# Shaping an antibody Fv against a Paenibacillus cyclic nucleotide-binding domain-containing protein

The target, a Paenibacillus cyclic nucleotide-binding domain-containing protein or possibly one domain of it: MPKQRQLIEPSDFERMRVFQQPISIFLQGELIGENVIIQSHDEELVLSTIGEWYVKANCQFLSKR

The starting antibody Fv: VH: QVQLVQSGAEVKKPGSSVKVSCKASGGSFKYIVISWVRQAPGQGLEWMGWILLSKGWKNYAQKFQGRVIITADESSNTAYMELNSLKSEDTAVYYCAKIKPSESEIYTISARNPLDIWGQGTMVTVSS VL: DIVLTQTPLSLPVSLGDQASISCRSSQSLVDSNGITYLHWYLQKPGQSPKLLIYKVSNRASGVPDRFSGSGSGTDFTLKISRVEAEDLGVYFCSQSLDSGSITFGAGTKLELK

Here is the predicted structure of the unmutated complex.
């Protein structure tokens, strides 16, 4: 299994958005989003392409690589 | 709690554009999402797109991509829908509607939630 | 696009009757978290649509308990246990599984015999 990387800096999120790469999203250790594609992001939120918003302060965002 | 008030009826010629406004008032919910839905006379409902007022994030229905422009003015809590290159088949009542917040959201809001508050509708008539 | 097929398109009733309206989806409306994105709206004559039932079976605020929704996957039903005059109008089902591709059924007109 490839080691997952946590997305932390704005550039981490922007890279995943631009390349439309899937991410996993955890809230307090629970997987709440799988194979999520970022449509938009800013300092507060991540918006998925299917229309879900994730609060950055409450979630961990992981890439598959 | 939130009310949506739309601009008045319009009569347009084919080939022109229309811009309908939708002002949200009466609430202070941070993440108001406005969806646009139209209804031709005697017909069903057709979704056109949505916009998050505070950030301008949006999606368009594929059918309207390239003809519809949805914008927001956060300072006035107003969403706008502009439809270009009008044809007679664009004659319809255009509704704005607010996406319902979830009762037990882990997230702030979801654009996959239903439309709980609707504006009064704006009749747009396209005729020669 | 996900197609929603409503039956019947017209439903004549007498006041006090039970009414049942079907909505069938061309594909499953269940997401990876087990949530089903099927909703019902009522549009009374001359009015804007109004949310009635959301996510299959949840009544919106102020909606009487004579309205109930049920179903799973692709097949959904709206029931009215005893039709009242204020229930007349057109009922639309809607799906929002993907917020970039929201669709509505063609509507079912509930009308007096």
């Amino acid at each position: 299994m490839p080691k997952q990387r946590q997305l932390i800096e704005p550039s981490d999120f922007e890279r995943m958005r631009v390349f439309q790469q899937p991410i996993s999203i955890f809230l307090q250790g629970e997987l709440i989003g799988e194979n999520v594609i970022i449509q938009s992001h800013d300092e507060e939120l991540v918006l998925s392409t299917i229309g879900e918003w994730y609060v950055k302060a409450n979630c961990q965002f992981l890439s598959k690589r | 709690q939130v009310q949506l008030v739309q601009s008045g009826a319009e009569v347009k010629k084919p080939g022109s554009s229309v811009k309908v406004s939708c002002k949200a008032s009466g609430g202070s919910f941070k993440y108001i999402v406005i969806s646009w839905v139209r209804q031709a006379p005697g017909q069903g409902l057709e979704w056109m797109g949505w916009i998050l007022l505070s950030k301008g994030w949006k999606n368009y229905a594929q059918k309207f991509q390239g003809r519809v422009i949805i914008t927001a003015d956060e300072s006035s809590n107003t969403a706008y829908m502009e439809l270009n290159s009008l044809k007679s088949e664009d004659t319809a009542v255009y509704y704005c509607a607010k996406i319902k917040p979830s009762e037990s959201e882990i997230y702030t809001i979801s654009a996959r939630n239903p439309l709980d508050i609707w504006g009064q509708g704006t009749m747009v008539t396209v005729s020669s | 696009d996900i197609v929603l097929t409503q039956t019947p398109l017209s439903l004549p009733v007498s006041l006090g009757d039970q009414a049942s309206i079907s909505c069938r989806s061309s594909q499953s409306l269940v997401d990876s978290n087990g949530i089903t994105y099927l909703h019902w709206y009522l549009q009374k004559p001359g009015q804007s649509p109004k949310l009635l039932i959301y996510k299959v079976s949840n009544r919106a605020s102020g909606v009487p308990d004579r309205f109930s929704g049920s179903g799973s996957g692709t097949d959904f039903t709206l029931k009215i246990s005893r039709v009242e005059a204020e229930d007349l109008g057109v009922y639309f089902c809607s799906q929002s599984l993907d917020s970039g591709s929201i669709t509505f059924g063609a509507g079912t007109k509930l009308e007096l015999k």

The site centers on the target's stretch from Gln39 to Val55, which mixes acidic and hydrophobic side chains, with Leu27, Ile32 and Asn58 alongside. Binder residues are marked VH or VL and numbered sequentially along each chain, and unmarked residues are the target's. Every structure and outcome here is a computed prediction, and real binding may differ.

## CDR-H3 along Trp53 and Tyr54

What follows from changing VH isoleucine 109 to tyrosine and VL glycine 100 to alanine?

VH Ile109 packs against Trp53 and shares a backbone hydrogen bond with it, while VL Gly100 has no lasting target contact. Predicted affinity rises, and both edits carry forward. VH Tyr109 keeps both interactions, although VH Trp50, Trp57 and Ala111 stop packing on Trp53, and VL Ala100 stays clear of the target. An aromatic partner may suit the tryptophan, but this variant cannot separate the two edits.

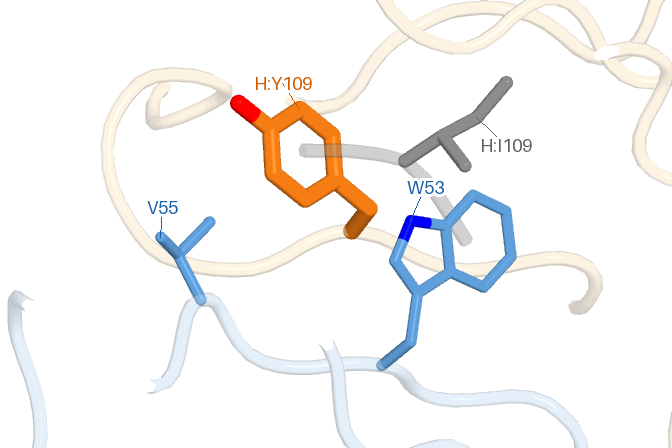
VH isoleucine 109 to tyrosine beside Trp53 and Val55, with the old side chain gray, the new one orange and target residues blue. Each close-up shows one of several predicted models, with close polar atoms joined by dashes; a bond that most other predictions lack is treated as absent in the text.

What about VH threonine 108 to arginine?

The threonine rests against Tyr54. The modelled interface improves, making this the best design so far. VH Arg108 keeps that packing and adds a hydrogen bond to the backbone of Ile32, while VH Ser110 gains packing on Glu52. The longer side chain probably helps by reaching a backbone partner that threonine cannot.

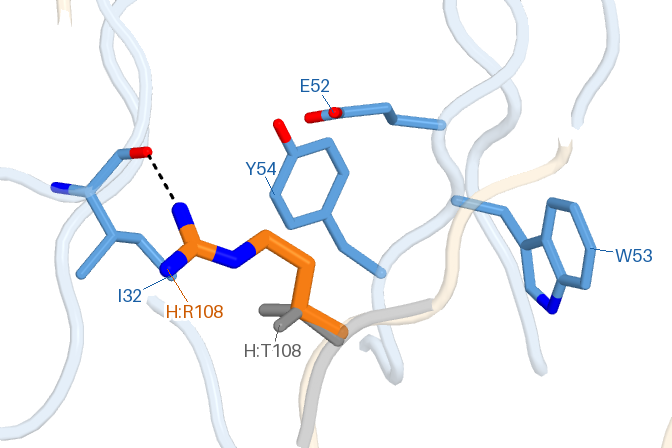
VH threonine 108 to arginine, with Ile32, Glu52, Trp53 and Tyr54.

## CDR-H2 and the surface from Gln39 to Leu47

How does VH tryptophan 57 to glutamate fare with VH tyrosine 109 to glycine?

VH Trp57 covers Ser40, His41, Asp42, Leu45 and Leu47, and VH Tyr109 lies on Trp53. Predicted affinity falls sharply. VH Glu57 hydrogen-bonds to Gln39 and Ser40 but packs only on Leu47, and VH Gly109 retains just the backbone bond. The new polar contacts apparently cannot repay the removal of both large rings.

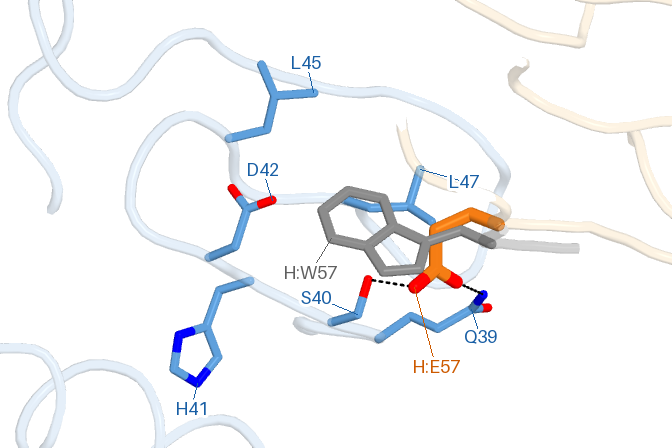
VH tryptophan 57 to glutamate, with Gln39, Ser40, His41, Asp42, Leu45 and Leu47.

What happens with VH lysine 55 to arginine, serine 110 to glycine and alanine 111 to glycine?

VH Lys55 forms salt bridges with Asp42 and Glu44 and packs on Asp42 and Leu45. VH Ser110 meets Glu52, and VH Ala111 packs on Gly51 and bonds to its backbone. The calculation strongly disfavors this variant. VH Arg55 preserves the salt bridges and VH Gly111 the backbone bond, but the glycines offer little packing. Adjacent glycines may also make the loop too flexible.

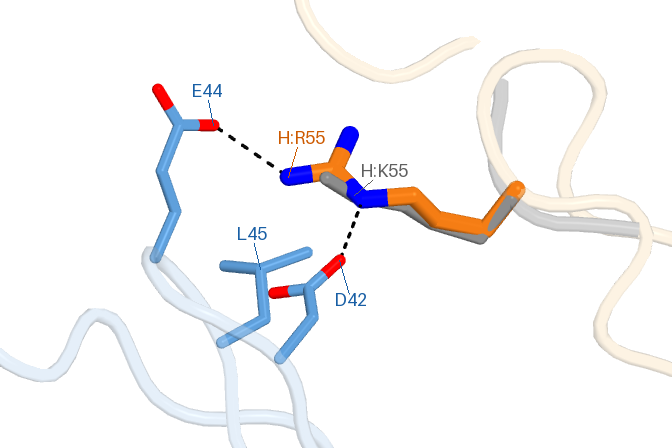
VH lysine 55 to arginine, with Asp42, Glu44 and Leu45.

What comes of VH leucine 53 to isoleucine, VH tryptophan 57 to phenylalanine and VL serine 99 to alanine?

VH Leu53 has no regular target contact, VH Trp57 covers its broad patch, and VL Ser99 hydrogen-bonds to the backbone of Ile50. The result is far inferior by the score. VH Ile53 remains out of contact and VL Ala99 bonds to Ile50 through its backbone, but VH Phe57 misses His41 and Asp42. The smaller ring is a plausible cause, though it is not tested alone.

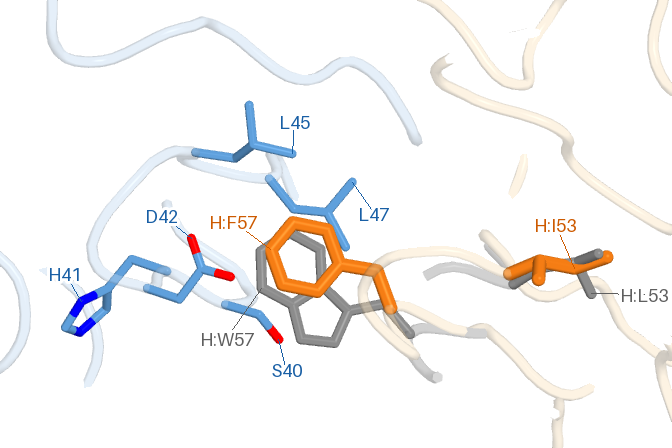
VH tryptophan 57 to phenylalanine and VH leucine 53 to isoleucine, with Ser40, His41, Asp42, Leu45 and Leu47.

And VH lysine 55 to alanine with VH asparagine 59 to tryptophan?

The lysine pairs with Asp42 and Glu44, while the asparagine only grazes Gln39 and Thr49. Predicted affinity drops steeply. The model cannot place this binder reliably, so its contacts are unknown. Lost charge pairing, crowding by the tryptophan, or both could be responsible.

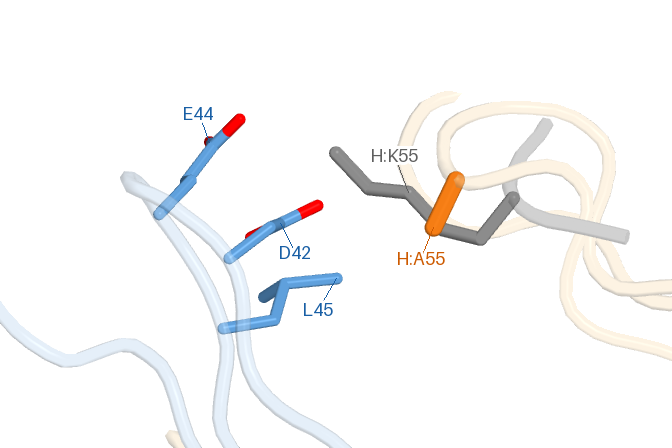
VH lysine 55 to alanine, with Asp42, Glu44 and Leu45.

## CDR-H3 and its neighboring loops

What is the effect of VH arginine 112 to serine with VL aspartate 98 to glycine?

VH Arg112 packs on Ile50 and Glu52 and forms a salt bridge with the latter, while VL Asp98 brushes Ile50. The modelled interface deteriorates badly. VH Ser112 hardly reaches Ile50, VL Gly98 has no stable contact, and VH Ser110 leaves Glu52. The likeliest cost is the arginine, which supplies both a packing surface and a countercharge.

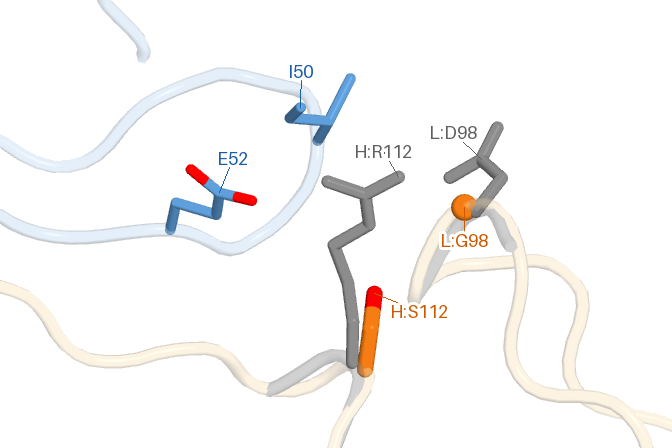
VH arginine 112 to serine and VL aspartate 98 to glycine, with Ile50 and Glu52.

How do VH tyrosine 31 to phenylalanine and tyrosine 107 to lysine compare?

VH Tyr31 hydrogen-bonds to Glu44 and packs on Leu45 and Trp53. VH Tyr107 packs on Leu27 and Asn58 and bonds to Val55 through the backbone. The variant is inferior by the score. VH Phe31 keeps the packing but loses the Glu44 bond. VH Lys107 lies on Leu27 and Ile32 and gains a salt bridge to Glu30, but loses the Val55 bond. The added charge pairing seems insufficient to offset these losses.

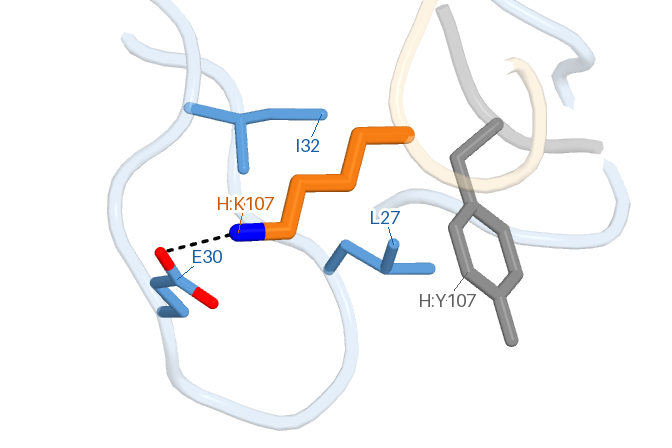
VH tyrosine 107 to lysine, with the old binder laid onto the new pose beside Leu27, Glu30 and Ile32.

What does VH tyrosine 109 to isoleucine do alone?

The tyrosine packs on Trp53 and bonds to its backbone. Restoring the starting residue lowers predicted affinity greatly. VH Ile109 makes the same kinds of contact, and VH Trp50 and Trp57 return to Trp53, while packing on Asn58 and Glu52 loosens elsewhere. This isolates a preference for tyrosine over isoleucine, although the contacts do not explain its size.

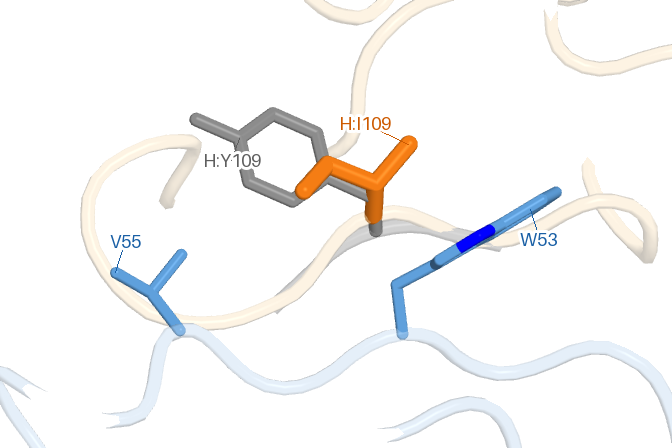
VH tyrosine 109 to isoleucine, with Trp53 and Val55.

What if VH takes isoleucine 106 to lysine, tyrosine 107 to glutamine and tyrosine 109 to phenylalanine?

VH Ile106 skims Val55 and Asn58, VH Tyr107 meets Leu27, Val55 and Asn58, and VH Tyr109 holds Trp53. The calculation disfavors the combination. VH Lys106 finds no steady partner, and VH Gln107 keeps Leu27 and the Val55 bond but loses Asn58. VH Phe109 packs on both Trp53 and Val55. With so much preserved, the cause is unclear.

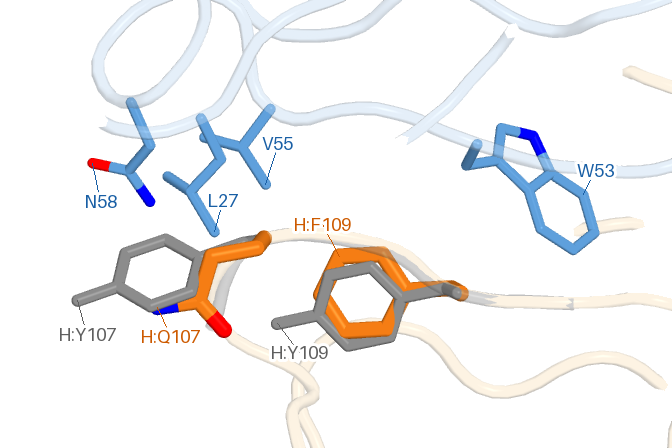
VH tyrosine 107 to glutamine and VH tyrosine 109 to phenylalanine, with Leu27, Trp53, Val55 and Asn58.

Where do VH tyrosine 107 to arginine and tyrosine 109 to asparagine lead?

Both tyrosines pack on the target, and their backbones bond to Val55 and Trp53 respectively. Predicted affinity falls. VH Arg107 makes only glancing contacts, VH Asn109 still packs on Trp53, and both backbone bonds disappear, suggesting a less well seated loop. The decline is nevertheless smaller than with VH Ile109 alone, so a ring at this position cannot be the whole explanation.

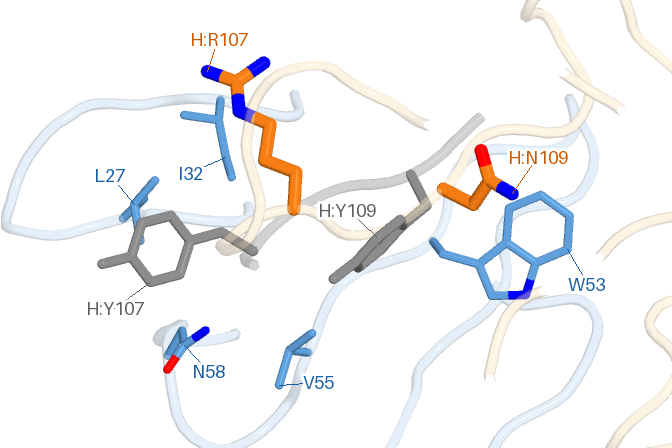
VH tyrosine 107 to arginine and VH tyrosine 109 to asparagine, with Leu27, Ile32, Trp53, Val55 and Asn58.

What results from VH lysine 55 to tyrosine and tyrosine 107 to leucine?

VH Lys55 pairs with Asp42 and Glu44, and VH Tyr107 contacts Leu27, Val55 and Asn58. The modelled interface deteriorates markedly. VH Tyr55 keeps the packing and hydrogen-bonds to Glu44 but cannot form salt bridges. VH Leu107 moves onto Tyr54 and loses the Val55 bond. A neutral residue probably serves the acidic patch poorly, though the shifted loop may also contribute.

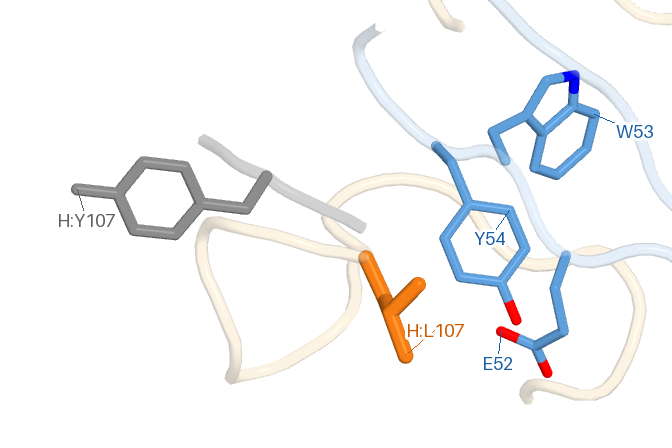
VH tyrosine 107 to leucine, with the old binder laid onto the new pose beside Glu52, Trp53 and Tyr54.

## VH contacts near Gln39, Glu44 and Gly51

What does VH asparagine 59 to glycine change?

In the best design so far, the asparagine only lightly touches Gln39 and Thr49. The variant scores as inferior. VH Gly59 makes no lasting contact. The asparagine hydrogen-bonds to Gln39 in the starting model, so it may contribute an intermittent bond, or glycine may loosen the local backbone.

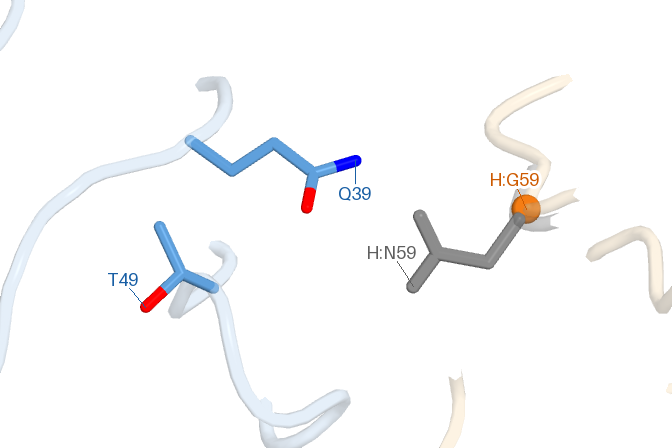
VH asparagine 59 to glycine, with Gln39 and Thr49.

How about VH tyrosine 31 to isoleucine, tyrosine 109 to asparagine and alanine 111 to methionine?

VH Tyr31 contacts Glu44, Leu45 and Trp53, VH Tyr109 lies on Trp53, and VH Ala111 sits against Gly51. Predicted affinity falls a long way. VH Ile31 loses the Glu44 bond, VH Asn109 keeps its Trp53 contacts, and VH Met111 extends to Trp53. Meanwhile VH Arg112 stops packing on Ile50 and Glu52, which hints that the methionine's bulk displaces the loop, though the edits are not separated.

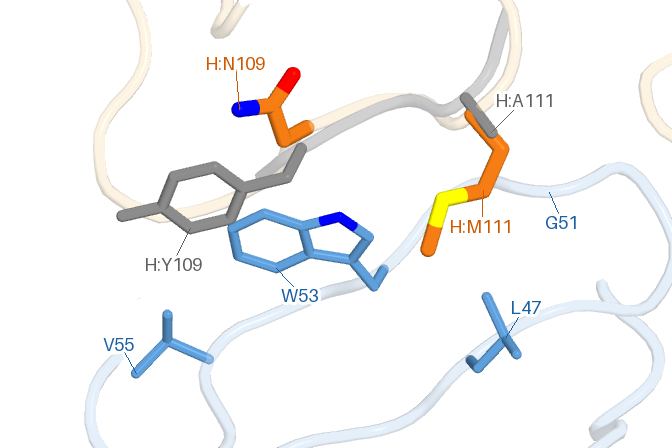
VH tyrosine 109 to asparagine and VH alanine 111 to methionine, with Leu47, Gly51, Trp53 and Val55.

## VL and VH around Ile50 and Glu52

What happens on changing VH leucine 115 to methionine and VL asparagine 33 to arginine?

Neither original residue has a steady contact with the target. The calculation favors the pair, and both edits are kept. VH Met115 stays off the target, while VL Arg33 forms a salt bridge with Glu52. That added countercharge is the likely benefit, although an indirect effect of the methionine remains possible.

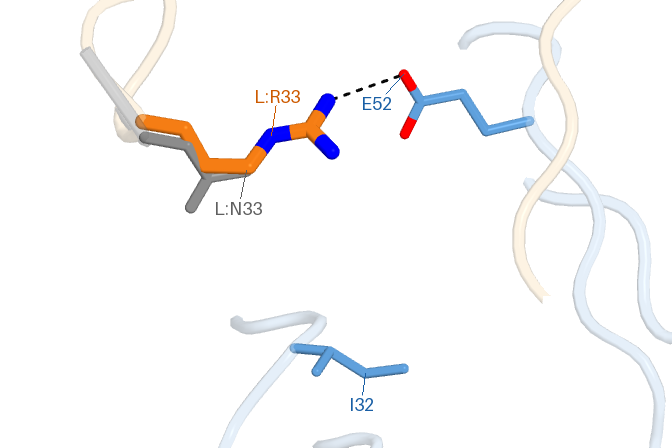
VL asparagine 33 to arginine, with Ile32 and Glu52.

What follows VH isoleucine 106 to glycine, VL aspartate 98 to asparagine and VL serine 99 to alanine?

VH Ile106 grazes Val55, VL Asp98 brushes Thr49 and Ile50, and VL Ser99 hydrogen-bonds to the Ile50 backbone. Predicted affinity rises, and this becomes the best design so far. VH Gly106 makes a backbone hydrogen bond to Asn58, which VH Tyr107 no longer packs on. VL Asn98 packs on Ile50, and VL Ala99 keeps the backbone bond. Glycine may allow a closer approach, and removing a negative charge may suit this acidic site, but no edit earns the credit alone.

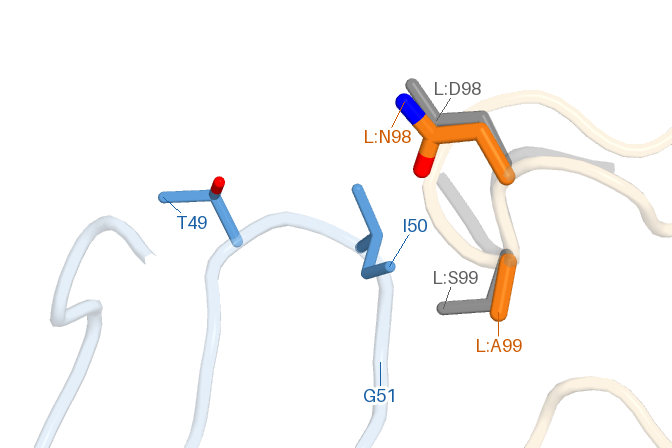
VL serine 99 to alanine and VL aspartate 98 to asparagine, with Thr49, Ile50 and Gly51.

What comes of VH lysine 58 to threonine, asparagine 59 to tyrosine and arginine 108 to isoleucine?

The VH Lys58 backbone and VH Asn59 hydrogen-bond to Gln39, while VH Arg108 bonds to the Ile32 backbone and packs on Tyr54. The modelled interface deteriorates. VH Tyr59 packs on Gln39, Leu47 and Thr49 and bonds to the Ser48 backbone, but VH Thr58 loses contact and VH Ile108 keeps only Tyr54. The lost bonds to Gln39 and Ile32 seem to outweigh the tyrosine's gains.

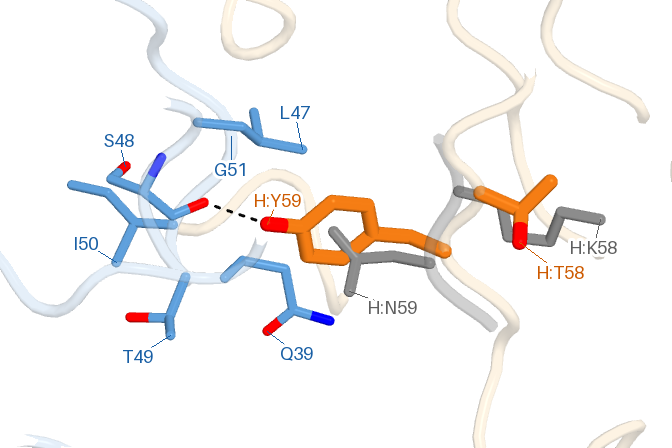
VH asparagine 59 to tyrosine and VH lysine 58 to threonine, with Gln39, Leu47, Ser48, Thr49, Ile50 and Gly51.

How does VH alanine 111 to tryptophan fare with VL tyrosine 37 to arginine?

VH Ala111 shares a backbone bond with Gly51, and VL Tyr37 is in slight contact with Glu52. The variant is heavily disfavored by the calculation. VH Trp111 keeps the bond and packs on Leu47, Gly51 and Trp53, but VH Trp50 loses Leu47 and VH Ser110 loses Glu52. VL Arg37 finds no regular partner. The large ring may crowd its neighbors, though the VL edit could share the blame.

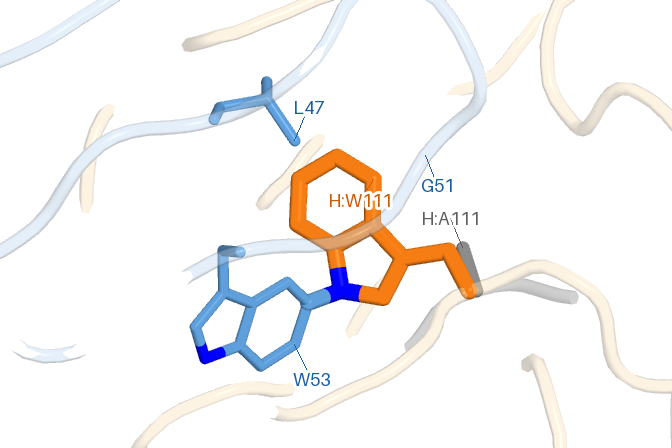
VH alanine 111 to tryptophan, with Leu47, Gly51 and Trp53.

## The whole interface

The best design overall carries VH Gly106, Arg108, Tyr109 and Met115 with VL Arg33, Asn98, Ala99 and Ala100. It is far superior to the start by the score, and its interface is predicted with confidence.

Its sequence: VH: QVQLVQSGAEVKKPGSSVKVSCKASGGSFKYIVISWVRQAPGQGLEWMGWILLSKGWKNYAQKFQGRVIITADESSNTAYMELNSLKSEDTAVYYCAKIKPSESEGYRYSARNPMDIWGQGTMVTVSS VL: DIVLTQTPLSLPVSLGDQASISCRSSQSLVDSRGITYLHWYLQKPGQSPKLLIYKVSNRASGVPDRFSGSGSGTDFTLKISRVEAEDLGVYFCSQSLNAASITFGAGTKLELK

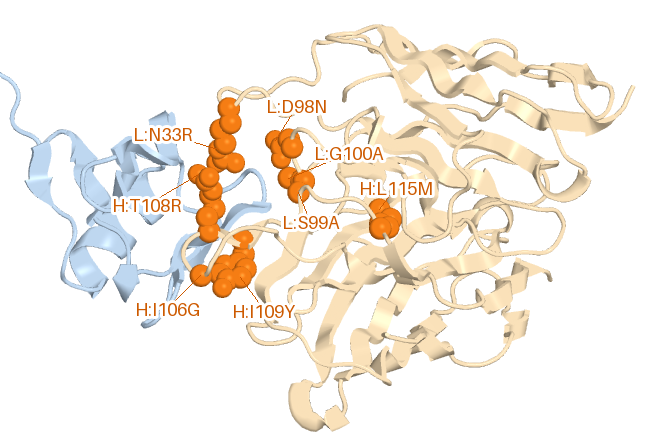
The final complex, with the target pale blue, the binder pale orange and side chains that differ from the start as orange spheres.

The predictions favor a binder that lays CDR-H3 along the target, with backbone bonds from VH Tyr107, Tyr109 and Ala111 to Val55, Trp53 and Gly51. Single edits support tyrosine at VH 109, a long hydrogen-bond donor such as arginine at VH 108, and asparagine over glycine at VH 59, facing Gln39.

Combined edits suggest the rest. The acidic patches favor well placed positive charges: VH Lys55 at Asp42 and Glu44, and VH Arg112 and VL Arg33 at Glu52. The hydrophobic patches favor aromatic cover from VH Trp57 over Leu45 and Leu47, VH Tyr31 over Leu45 and Trp53, and VH Tyr107 over Leu27 and Ile32. Glycine suits VH 106, and small neutral side chains suit VL 98 and 99 beside Ile50.

The calculation disfavors variants that shrink VH Trp57, remove the charge at VH 55 or 112, put glycines at VH 110 and 111, or add bulk at VH 111. New contacts are best sought where they leave the existing backbone bonds and packing in place.